Designing a minibinder against a Gammaproteobacterial restriction endonuclease

Target, restriction endonuclease (the sequence may be one domain of it): MPINGRSKGHAFERDLIKKFQDEFGECASHLRRNLEQYQTAGKADIEFNNLMIEAKRYKSGNWHKEEWWDQALTSAGDEYLPILIYKYDRQPIKFVFRLSDLMGKGYESDTATVDYETGIMLMRELLEM

Binder, 63-residue starting design: MSRIERLVAMGLALLARDTGNATSETIKEAKKYIRRRAKEMGFSDEEIKEVLREFDEVVKKLQ

Predicted complex (target, then binder):
Amino acid sequence: MPINGRSKGHAFERDLIKKFQDEFGECASHLRRNLEQYQTAGKADIEFNNLMIEAKRYKSGNWHKEEWWDQALTSAGDEYLPILIYKYDRQPIKFVFRLSDLMGKGYESDTATVDYETGIMLMRELLEM
Amino acid sequence: MSRIERLVAMGLALLARDTGNATSETIKEAKKYIRRRAKEMGFSDEEIKEVLREFDEVVKKLQ
């Protein structure tokens, strides 16, 4: 039977949580337990302290969609900082940030899309590590 | 070393804005931000030079 897109998305979320545990150590230790809770409730979002992370995994493309960013904003609301992380087949993982969360006033309408290494460093900044 | 990498990442985020093209003005803006933020974080003049050198090297690789 062919692998459907939902199964591919769940695998990506598990991979991301493992990467976060490798990159952030003890700060990310609870994410494994939260993943099991989210998958049981049918939620796809990753909550990491003050961050709300929307993860998208698809076969083909080259850029994120506005609707994915809108989903990230909606999931984060006023309580969390939004991050969108996406990956296409045979392409590197990309992170999307709301620039005002990093830079402050004057950047409220800006987003930035960065590679994995930069994305991890920006997450460190937002997590105050 | 980690503090330097974070400042470089902040500068790279300014270059990676989705609503515009990177230009010489964008690079100037990012370096101005790096200098200001580094001073706020307590970097010495020598450390600021190192951060800006690292940033320039990363930007070269993107071009």

Restriction endonucleases are enzymes that cut DNA. The site used here combined helical residues (Leu99, Leu102, Met103, Glu117, Thr118, Met121, Leu122 and Glu125), a strand from Thr111 to Val114, and loop residues including Trp63, Tyr107, Asp110, Asp115 and Met129. It therefore offered a greasy patch edged by acidic groups.

The starting binder met this site mostly through helix 1 and the loop after it. Binder Met10 lay on target Leu102, Met103, Leu122 and Glu125, and Leu14 on Met103 and Tyr107. Arg6 formed a salt bridge with Glu125. In the loop, Arg17 lay against Leu99 and Asp110, while Asp18 hydrogen-bonded to Thr111 and Thr113. Helix 2 added Tyr33 against Met103 and Arg37 in a salt bridge with Glu125. All structures and binding outcomes described here were computed; none was measured in a laboratory. Each variant was compared with the baseline, meaning the best design up to that point.

The first variant carried L62Q, in helix 3. Assessed against the starting design, the binder was predicted to underperform it, so the baseline stayed as it was. Neither the original Leu62 nor the new Gln62 had a steady contact with the target, and the contacts do not explain the drop.

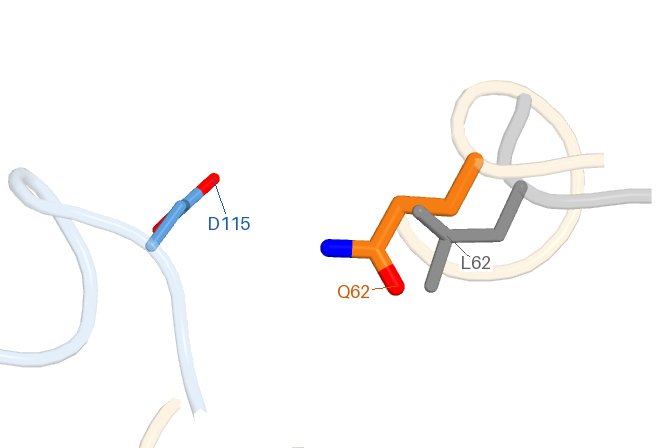
Close-up of L62Q, with the old side chain in gray, the new one in orange and target residue Asp115 in blue. The close-ups each come from a single predicted structure, whose polar contacts are dashed; the description keeps to bonds found in a majority of the models.

The next variant combined Y33F with L62Q. Standing against the baseline: the pair was predicted to outperform it, and it became the new baseline. Residue 33, in helix 2, rested on target Met103 both before and after, while Met10 lost its packing on Leu102. Since L62Q alone had scored worse, the gain points to Y33F. A likely reason is that Phe keeps the aromatic ring but drops the polar hydroxyl, which suits a nonpolar neighbor such as Met103.

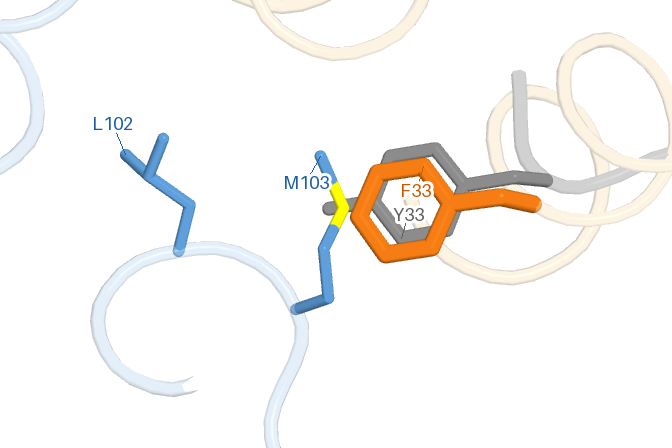
Close-up of Y33F beside target residues Leu102 and Met103.

L12M, R17S and R36K were then tried together. The predicted interaction between the target and this variant suffered badly, and the baseline was kept. In the baseline, loop residue Arg17 packed on Leu99 and Asp110 and held a salt bridge with Asp110; Ser17 only grazed Thr111. Residue 12 touched Thr118 lightly either way, and residue 36 lost a slight contact with Met103. Arg6 also came off Met121, and the backbone hydrogen bond from Ala16 to Thr113 disappeared. Losing the positive charge opposite Asp110 probably hurt, though the three replacements were not separated.

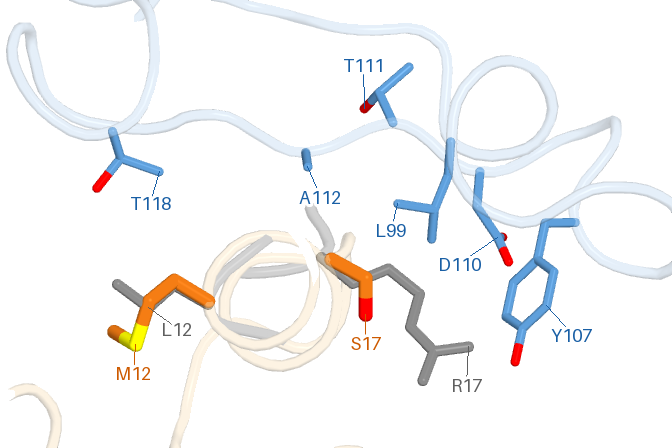
Close-up of R17S and L12M, with target residues Leu99, Tyr107, Asp110, Thr111, Ala112 and Thr118.

A13I was a single replacement in the middle of helix 1. The thing to know about it is that it was predicted to weaken the interaction with the target by a large margin; the baseline did not change. Ala13 had made light contacts with a ring of mostly nonpolar target residues. Ile13 packed more firmly on Leu99, Met103 and Leu122, yet Glu5 and Arg6 lost their packing on Met121, and Arg6 its packing on Glu125. The larger side chain may have been too bulky for this spot, gaining local contact at the expense of the rest of the helix.

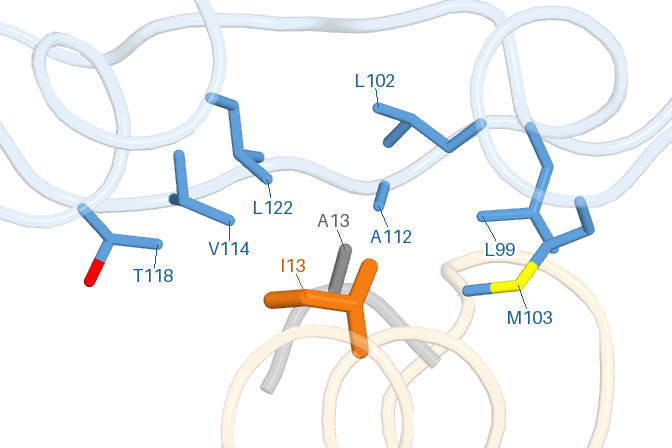
Close-up of A13I, with target residues Leu99, Leu102, Met103, Ala112, Val114, Thr118 and Leu122.

Another variant joined S2G, A13L and E29A. Its predicted affinity decreased strongly relative to the baseline, which was retained. Leu13 packed on Phe97, Leu99, Leu102, Met103, Ala112 and Leu122, far more than Ala13 had. Position 2 had no steady contact before or after, but E29A removed a hydrogen bond from helix 2 to Tyr107, and Arg17 lost its packing on Asp110. As with Ile13, extra bulk at position 13 may have cost more than it gave, but the set does not isolate it.

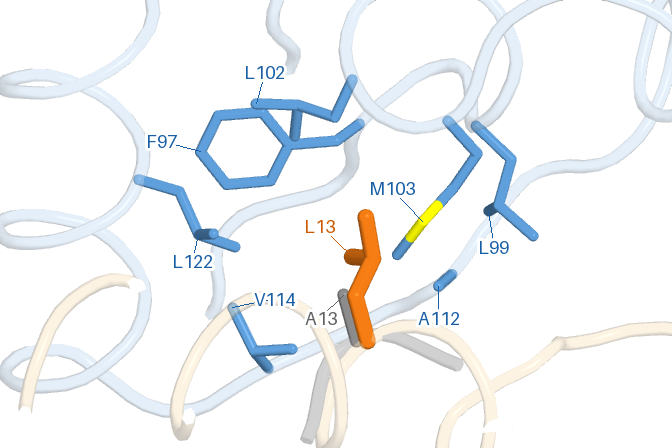
Close-up of A13L, with target residues Phe97, Leu99, Leu102, Met103, Ala112, Val114 and Leu122.

R17I, T19V and R36L came next, two in the loop and one in helix 2. Taken as a set, they were predicted to disfavor binding strongly, and the baseline stood. The model did not settle on a reliable placement for this binder, so its new contacts cannot be read. The baseline had Arg17 paired with Asp110, Thr19 lightly touching the same residue and Arg36 near Met103. Removing the charge at 17 is a plausible contributor, no more than that.

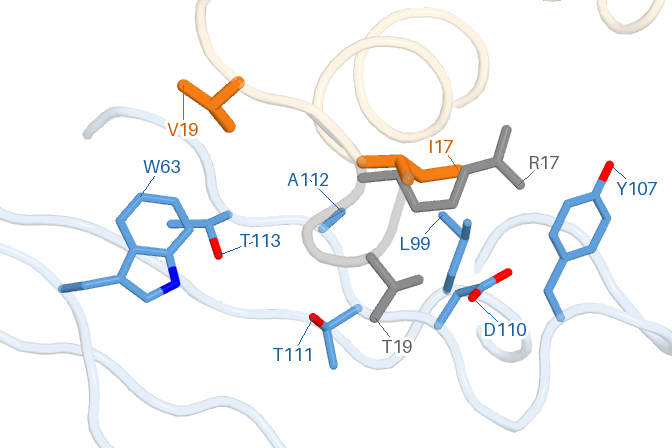
Close-up of R17I and T19V, with target residues Trp63, Leu99, Tyr107, Asp110, Thr111, Ala112 and Thr113.

S2E was tested alone, near the start of helix 1. Assessed against the baseline, the binder was predicted to outperform it, and Glu2 was carried forward. Ser2 had made no steady contact, whereas Glu2 packed on target Arg124 and formed a salt bridge with it. The opposite charges offer a simple explanation for the gain.

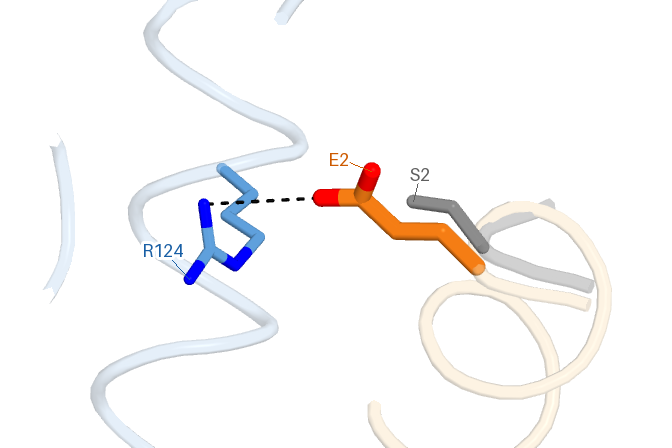
Close-up of S2E beside target residue Arg124.

L14M and R17I were paired in the following variant. Standing against the baseline: it was predicted to fall far below, and neither replacement was kept. Met14 packed on Met103 and Tyr107 just as Leu14 had. Ile17 still lay on Leu99 and Asp110 but could not form the salt bridge. Nearby, Asp18 lost its side-chain hydrogen bonds to Thr113 and its packing on Ala112, while Thr19 gained packing on Trp63. The likeliest weakness is the missing charge at position 17, given that the contacts at 14 were unchanged.

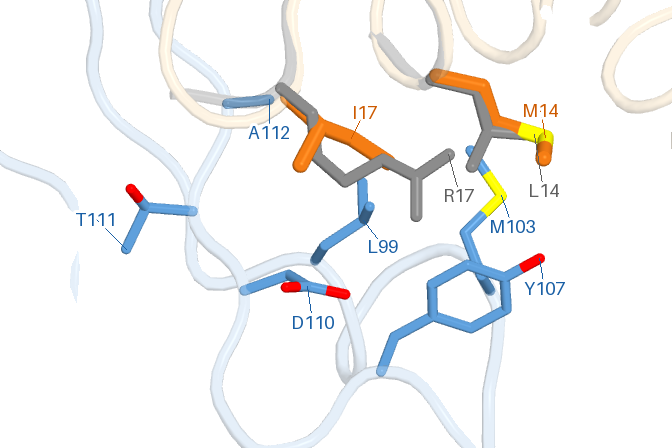
Close-up of R17I and L14M, with target residues Leu99, Met103, Tyr107, Asp110, Thr111 and Ala112.

D18N, G20E and V58K changed two loop positions and one in helix 3. The predicted interaction between the target and this variant benefited, and all three became part of the baseline. Asn18 kept the backbone hydrogen bond to Thr111, and its side chain bonded to Asp110 and the Thr111 backbone, giving up the earlier bonds to Thr113. Glu20 packed on Trp63, where Gly20 had made no steady contact, and Lys58 formed a new salt bridge with Glu117. Glu2 lost its packing on Arg124, and Met10 shifted from Met103 and Leu122 to Leu102. Better charge matching is a reasonable inference: a negative group left the neighborhood of Asp110, and a positive one arrived opposite Glu117. The three effects were not separated.

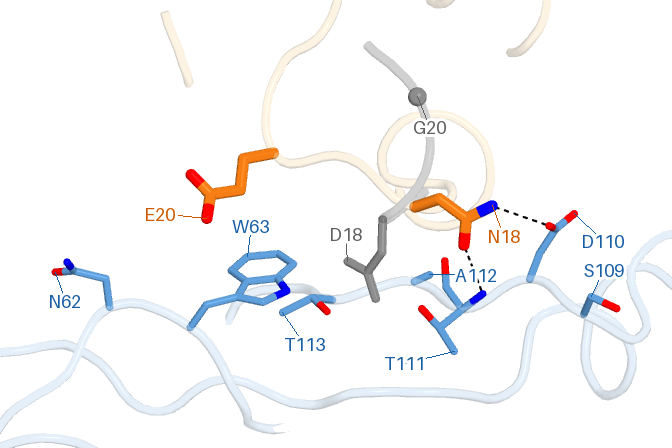
Close-up of D18N and G20E, with target residues Asn62, Trp63, Ser109, Asp110, Thr111, Ala112 and Thr113.

M10R and R17A followed. The thing to know about this pair is that it was predicted to weaken the interaction with the target greatly, leaving the baseline in place. Arg10 kept Met10's packing on Leu102 and Glu125 and added a salt bridge with Glu125 and a hydrogen bond to the Leu102 backbone. Ala17, by contrast, lost the salt bridge with Asp110 and the packing on Leu99, Tyr107 and Asp110. The loss at 17 probably outweighed the gains at 10, although neither was tried alone.

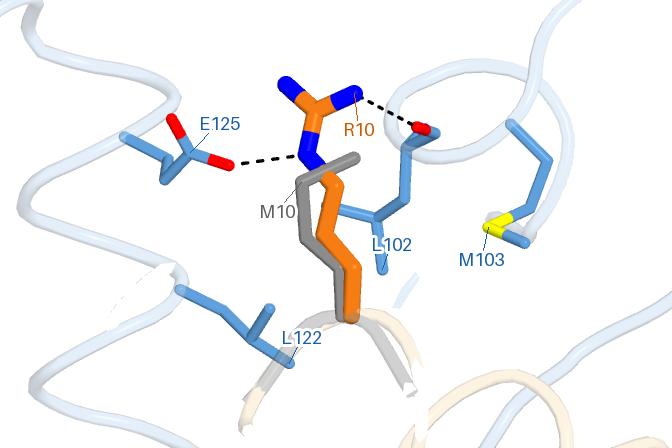
Close-up of M10R, with target residues Leu102, Met103, Leu122 and Glu125.

R37M was a single replacement in helix 2. Its predicted affinity roughly matched that of the baseline, so the baseline was left unchanged. By this stage Arg37 no longer held its original salt bridge with Glu125 and only brushed Leu102 and Met103; Met37 had no steady contact. Arg6 lost its hydrogen bond to the Met129 backbone, while Ala16 gained packing on Ala112. With so little contact at 37 to begin with, there was perhaps little to lose.

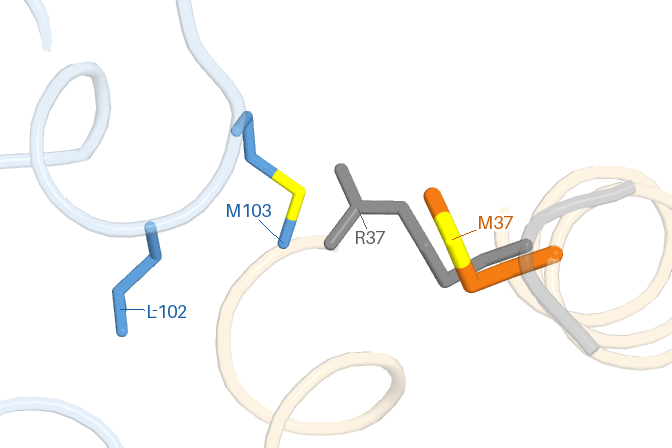
Close-up of R37M beside target residues Leu102 and Met103.

R37F put an aromatic side chain at the same position. Taken on its own, it was predicted to disfavor binding strongly, and the baseline remained. Phe37, like Met37, made no steady contact, and Arg6 again lost the hydrogen bond to Met129, this time along with its packing on Met121. These contacts do not fully explain why Phe fared so much worse than Met.

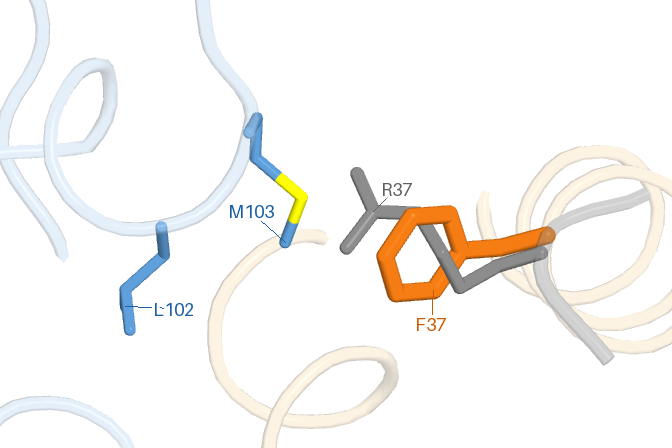
Close-up of R37F beside target residues Leu102 and Met103.

R6A tested the helix 1 arginine directly. Assessed against the baseline, the binder was predicted to underperform it, and Arg6 was retained. Arg6 had packed on Met121, Arg124 and Glu125, paired with Glu125 and hydrogen-bonded to the Met129 backbone; Ala6 kept only some packing on Glu125. Ala9, Met10 and Ala13 each lost a contact as well. Alanine has neither the charge nor the reach to replace what Arg6 did, which fits the result.

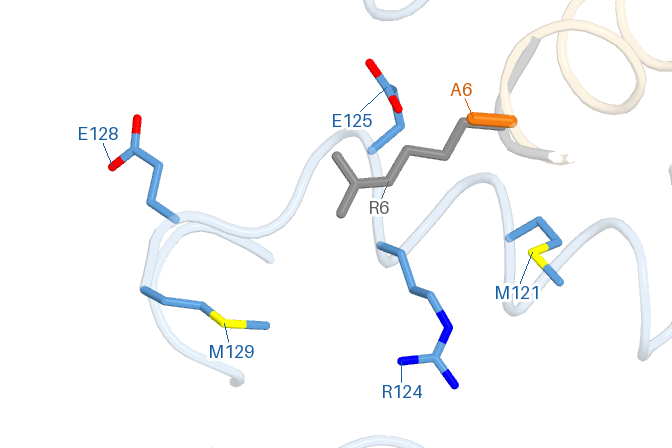
Close-up of R6A, with target residues Met121, Arg124, Glu125, Glu128 and Met129.

L12F, E20K and R37E were combined next. Standing against the baseline: the set was predicted to do far worse, and it was dropped. Lys20 packed on Trp63 just as Glu20 had. Phe12 only grazed Val114 and Thr118, where Leu12 had packed on Thr118, and Glu37 had no steady contact. Arg6 lost its packing on Met121 and its bond to Met129. The contacts do not show which replacement did the damage.

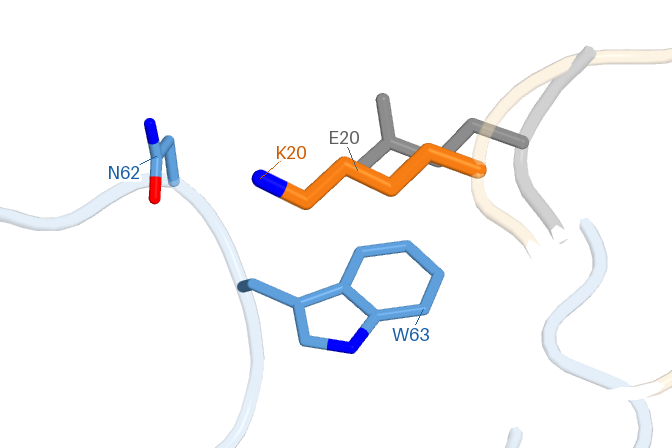
Close-up of E20K beside target residues Asn62 and Trp63.

E2K, R17K and N18R added or rearranged positive charge. The predicted interaction between the target and this variant suffered severely, and the baseline held. Lys2 sat close to Arg124, a like charge. Lys17 still packed on Leu99 and Asp110 but lacked the salt bridge and the contact with Tyr107. Arg18 only brushed Thr111, losing every hydrogen bond Asn18 had made. Repulsion at position 2 may have contributed, but the loop losses were also substantial.

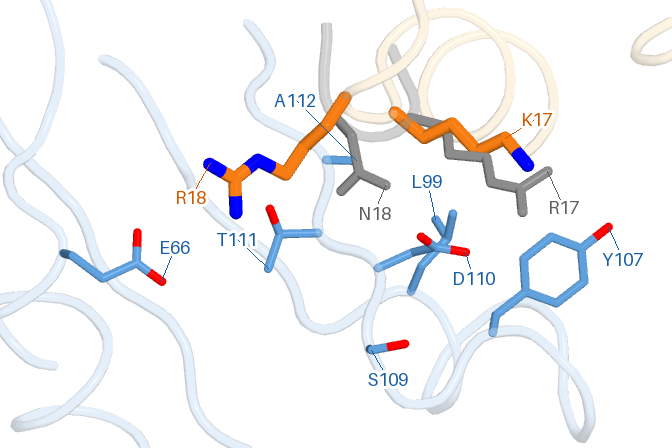
Close-up of R17K and N18R, with target residues Glu66, Leu99, Tyr107, Ser109, Asp110, Thr111 and Ala112.

E2D, L14D and K58V were then made together. The thing to know about this set is that it was predicted to weaken the interaction with the target by a wide margin, so the baseline was kept. Asp2 made no steady contact, Asp14 kept Met103 but lost Tyr107, and Val58 gave up the salt bridge with Glu117. Glu5 and Arg6 also came off Met121. A charged group at 14 is a poor match for nonpolar Met103, which may be part of the reason.

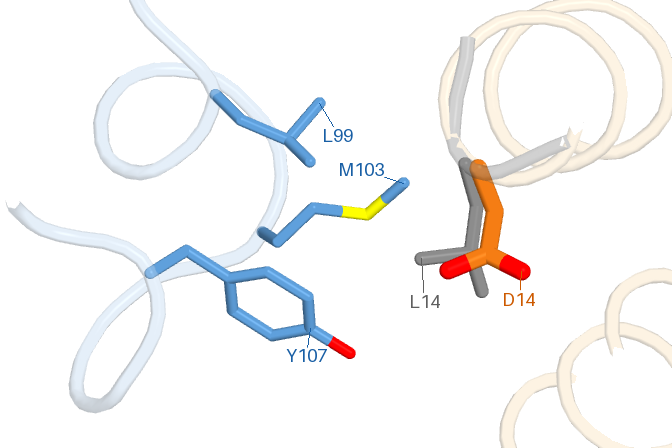
Close-up of L14D, with target residues Leu99, Met103 and Tyr107.

M10L, L14M and A16F altered three helix 1 positions. The predicted affinity increased relative to the baseline, and the set was carried forward. Leu10 packed on Leu102 and Met103, where Met10 had rested on Leu102 and Glu125. Met14 kept Met103 and Tyr107, and Phe16 made only light contacts with the strand, much as Ala16 had. Gln62 gained a hydrogen bond to Asp115, while Ala13 lost its packing on Leu122. The more nonpolar surroundings of Leu10 may have helped, but credit cannot be divided among the three.

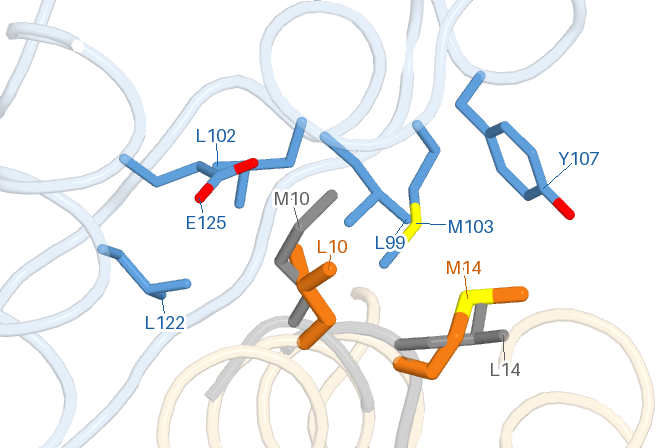
Close-up of M10L and L14M, with target residues Leu99, Leu102, Met103, Tyr107, Leu122 and Glu125.

A13D, N18F and K58P were tried together on that design. Taken as a set, they were predicted to disfavor binding strongly, and the baseline was unchanged. The model again gave no dependable placement, so the new contacts are unknown. At stake were Ala13's light nonpolar contacts, Asn18's hydrogen bonds to Asp110 and Thr111, and Lys58's salt bridge with Glu117. An acidic group at 13, among mostly nonpolar target residues, is one plausible problem.

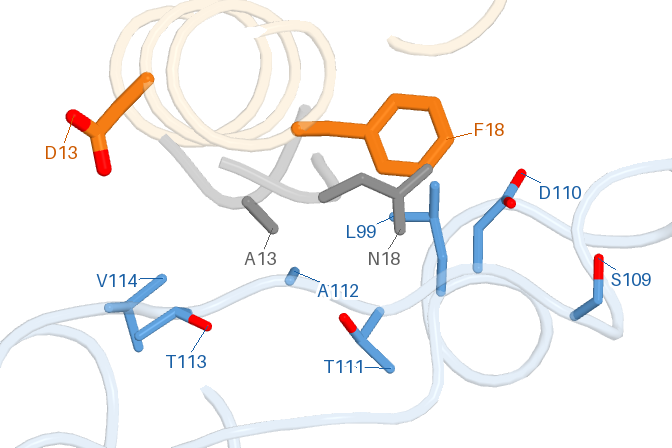
Close-up of N18F and A13D, with target residues Leu99, Ser109, Asp110, Thr111, Ala112, Thr113 and Val114.

The best design overall was therefore the one that gained M10L, L14M and A16F, on top of Y33F, L62Q, S2E, D18N, G20E and V58K. It was predicted to bind far better than the starting design: MERIERLVALGLAMLFRNTENATSETIKEAKKFIRRRAKEMGFSDEEIKEVLREFDEKVKKQQ

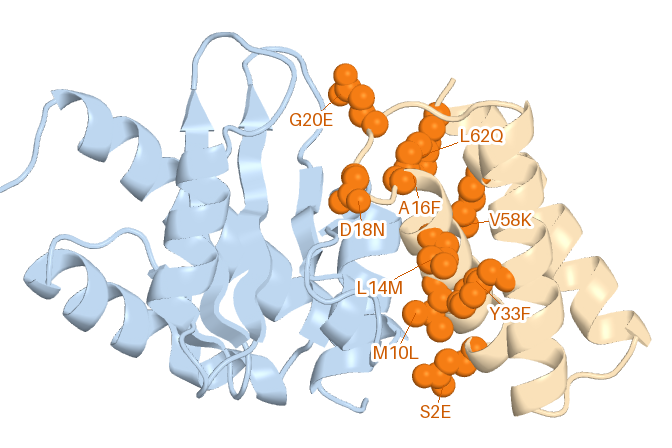
The whole final complex, with the target in pale blue, the binder in pale orange and the side chains that differ from the start as orange spheres.

What this target wants, so far as the predictions go, is a nonpolar helix face framed by well-placed charges. At position 17 they favor Arg, which reaches Leu99 and Tyr107 and pairs with Asp110; Ser, Ile, Ala and Lys all appeared in much weaker variants, though always with other replacements. Arg6 is better supported, since removing it alone was unfavorable. Lys58 opposite Glu117 and Asn18 beside Asp110 and Thr111 came in with a favorable set, and Glu2 helped when added alone, although its contact with Arg124 did not stay steady in later designs.

Against Leu102, Met103 and Tyr107, the predictions favor nonpolar side chains: Leu or Met at 10 and 14, and Phe at 33. Position 13 should stay small, as Ile alone was costly and Leu and Asp appeared only in poor sets. Position 20 can pack on Trp63 as Glu or Lys, but the Lys variant was weak for reasons not isolated. Position 37 tolerated Met but not Phe. Above all, avoid giving up the positive charge facing Asp110, adding bulk at 13, or placing positive charge near Arg124.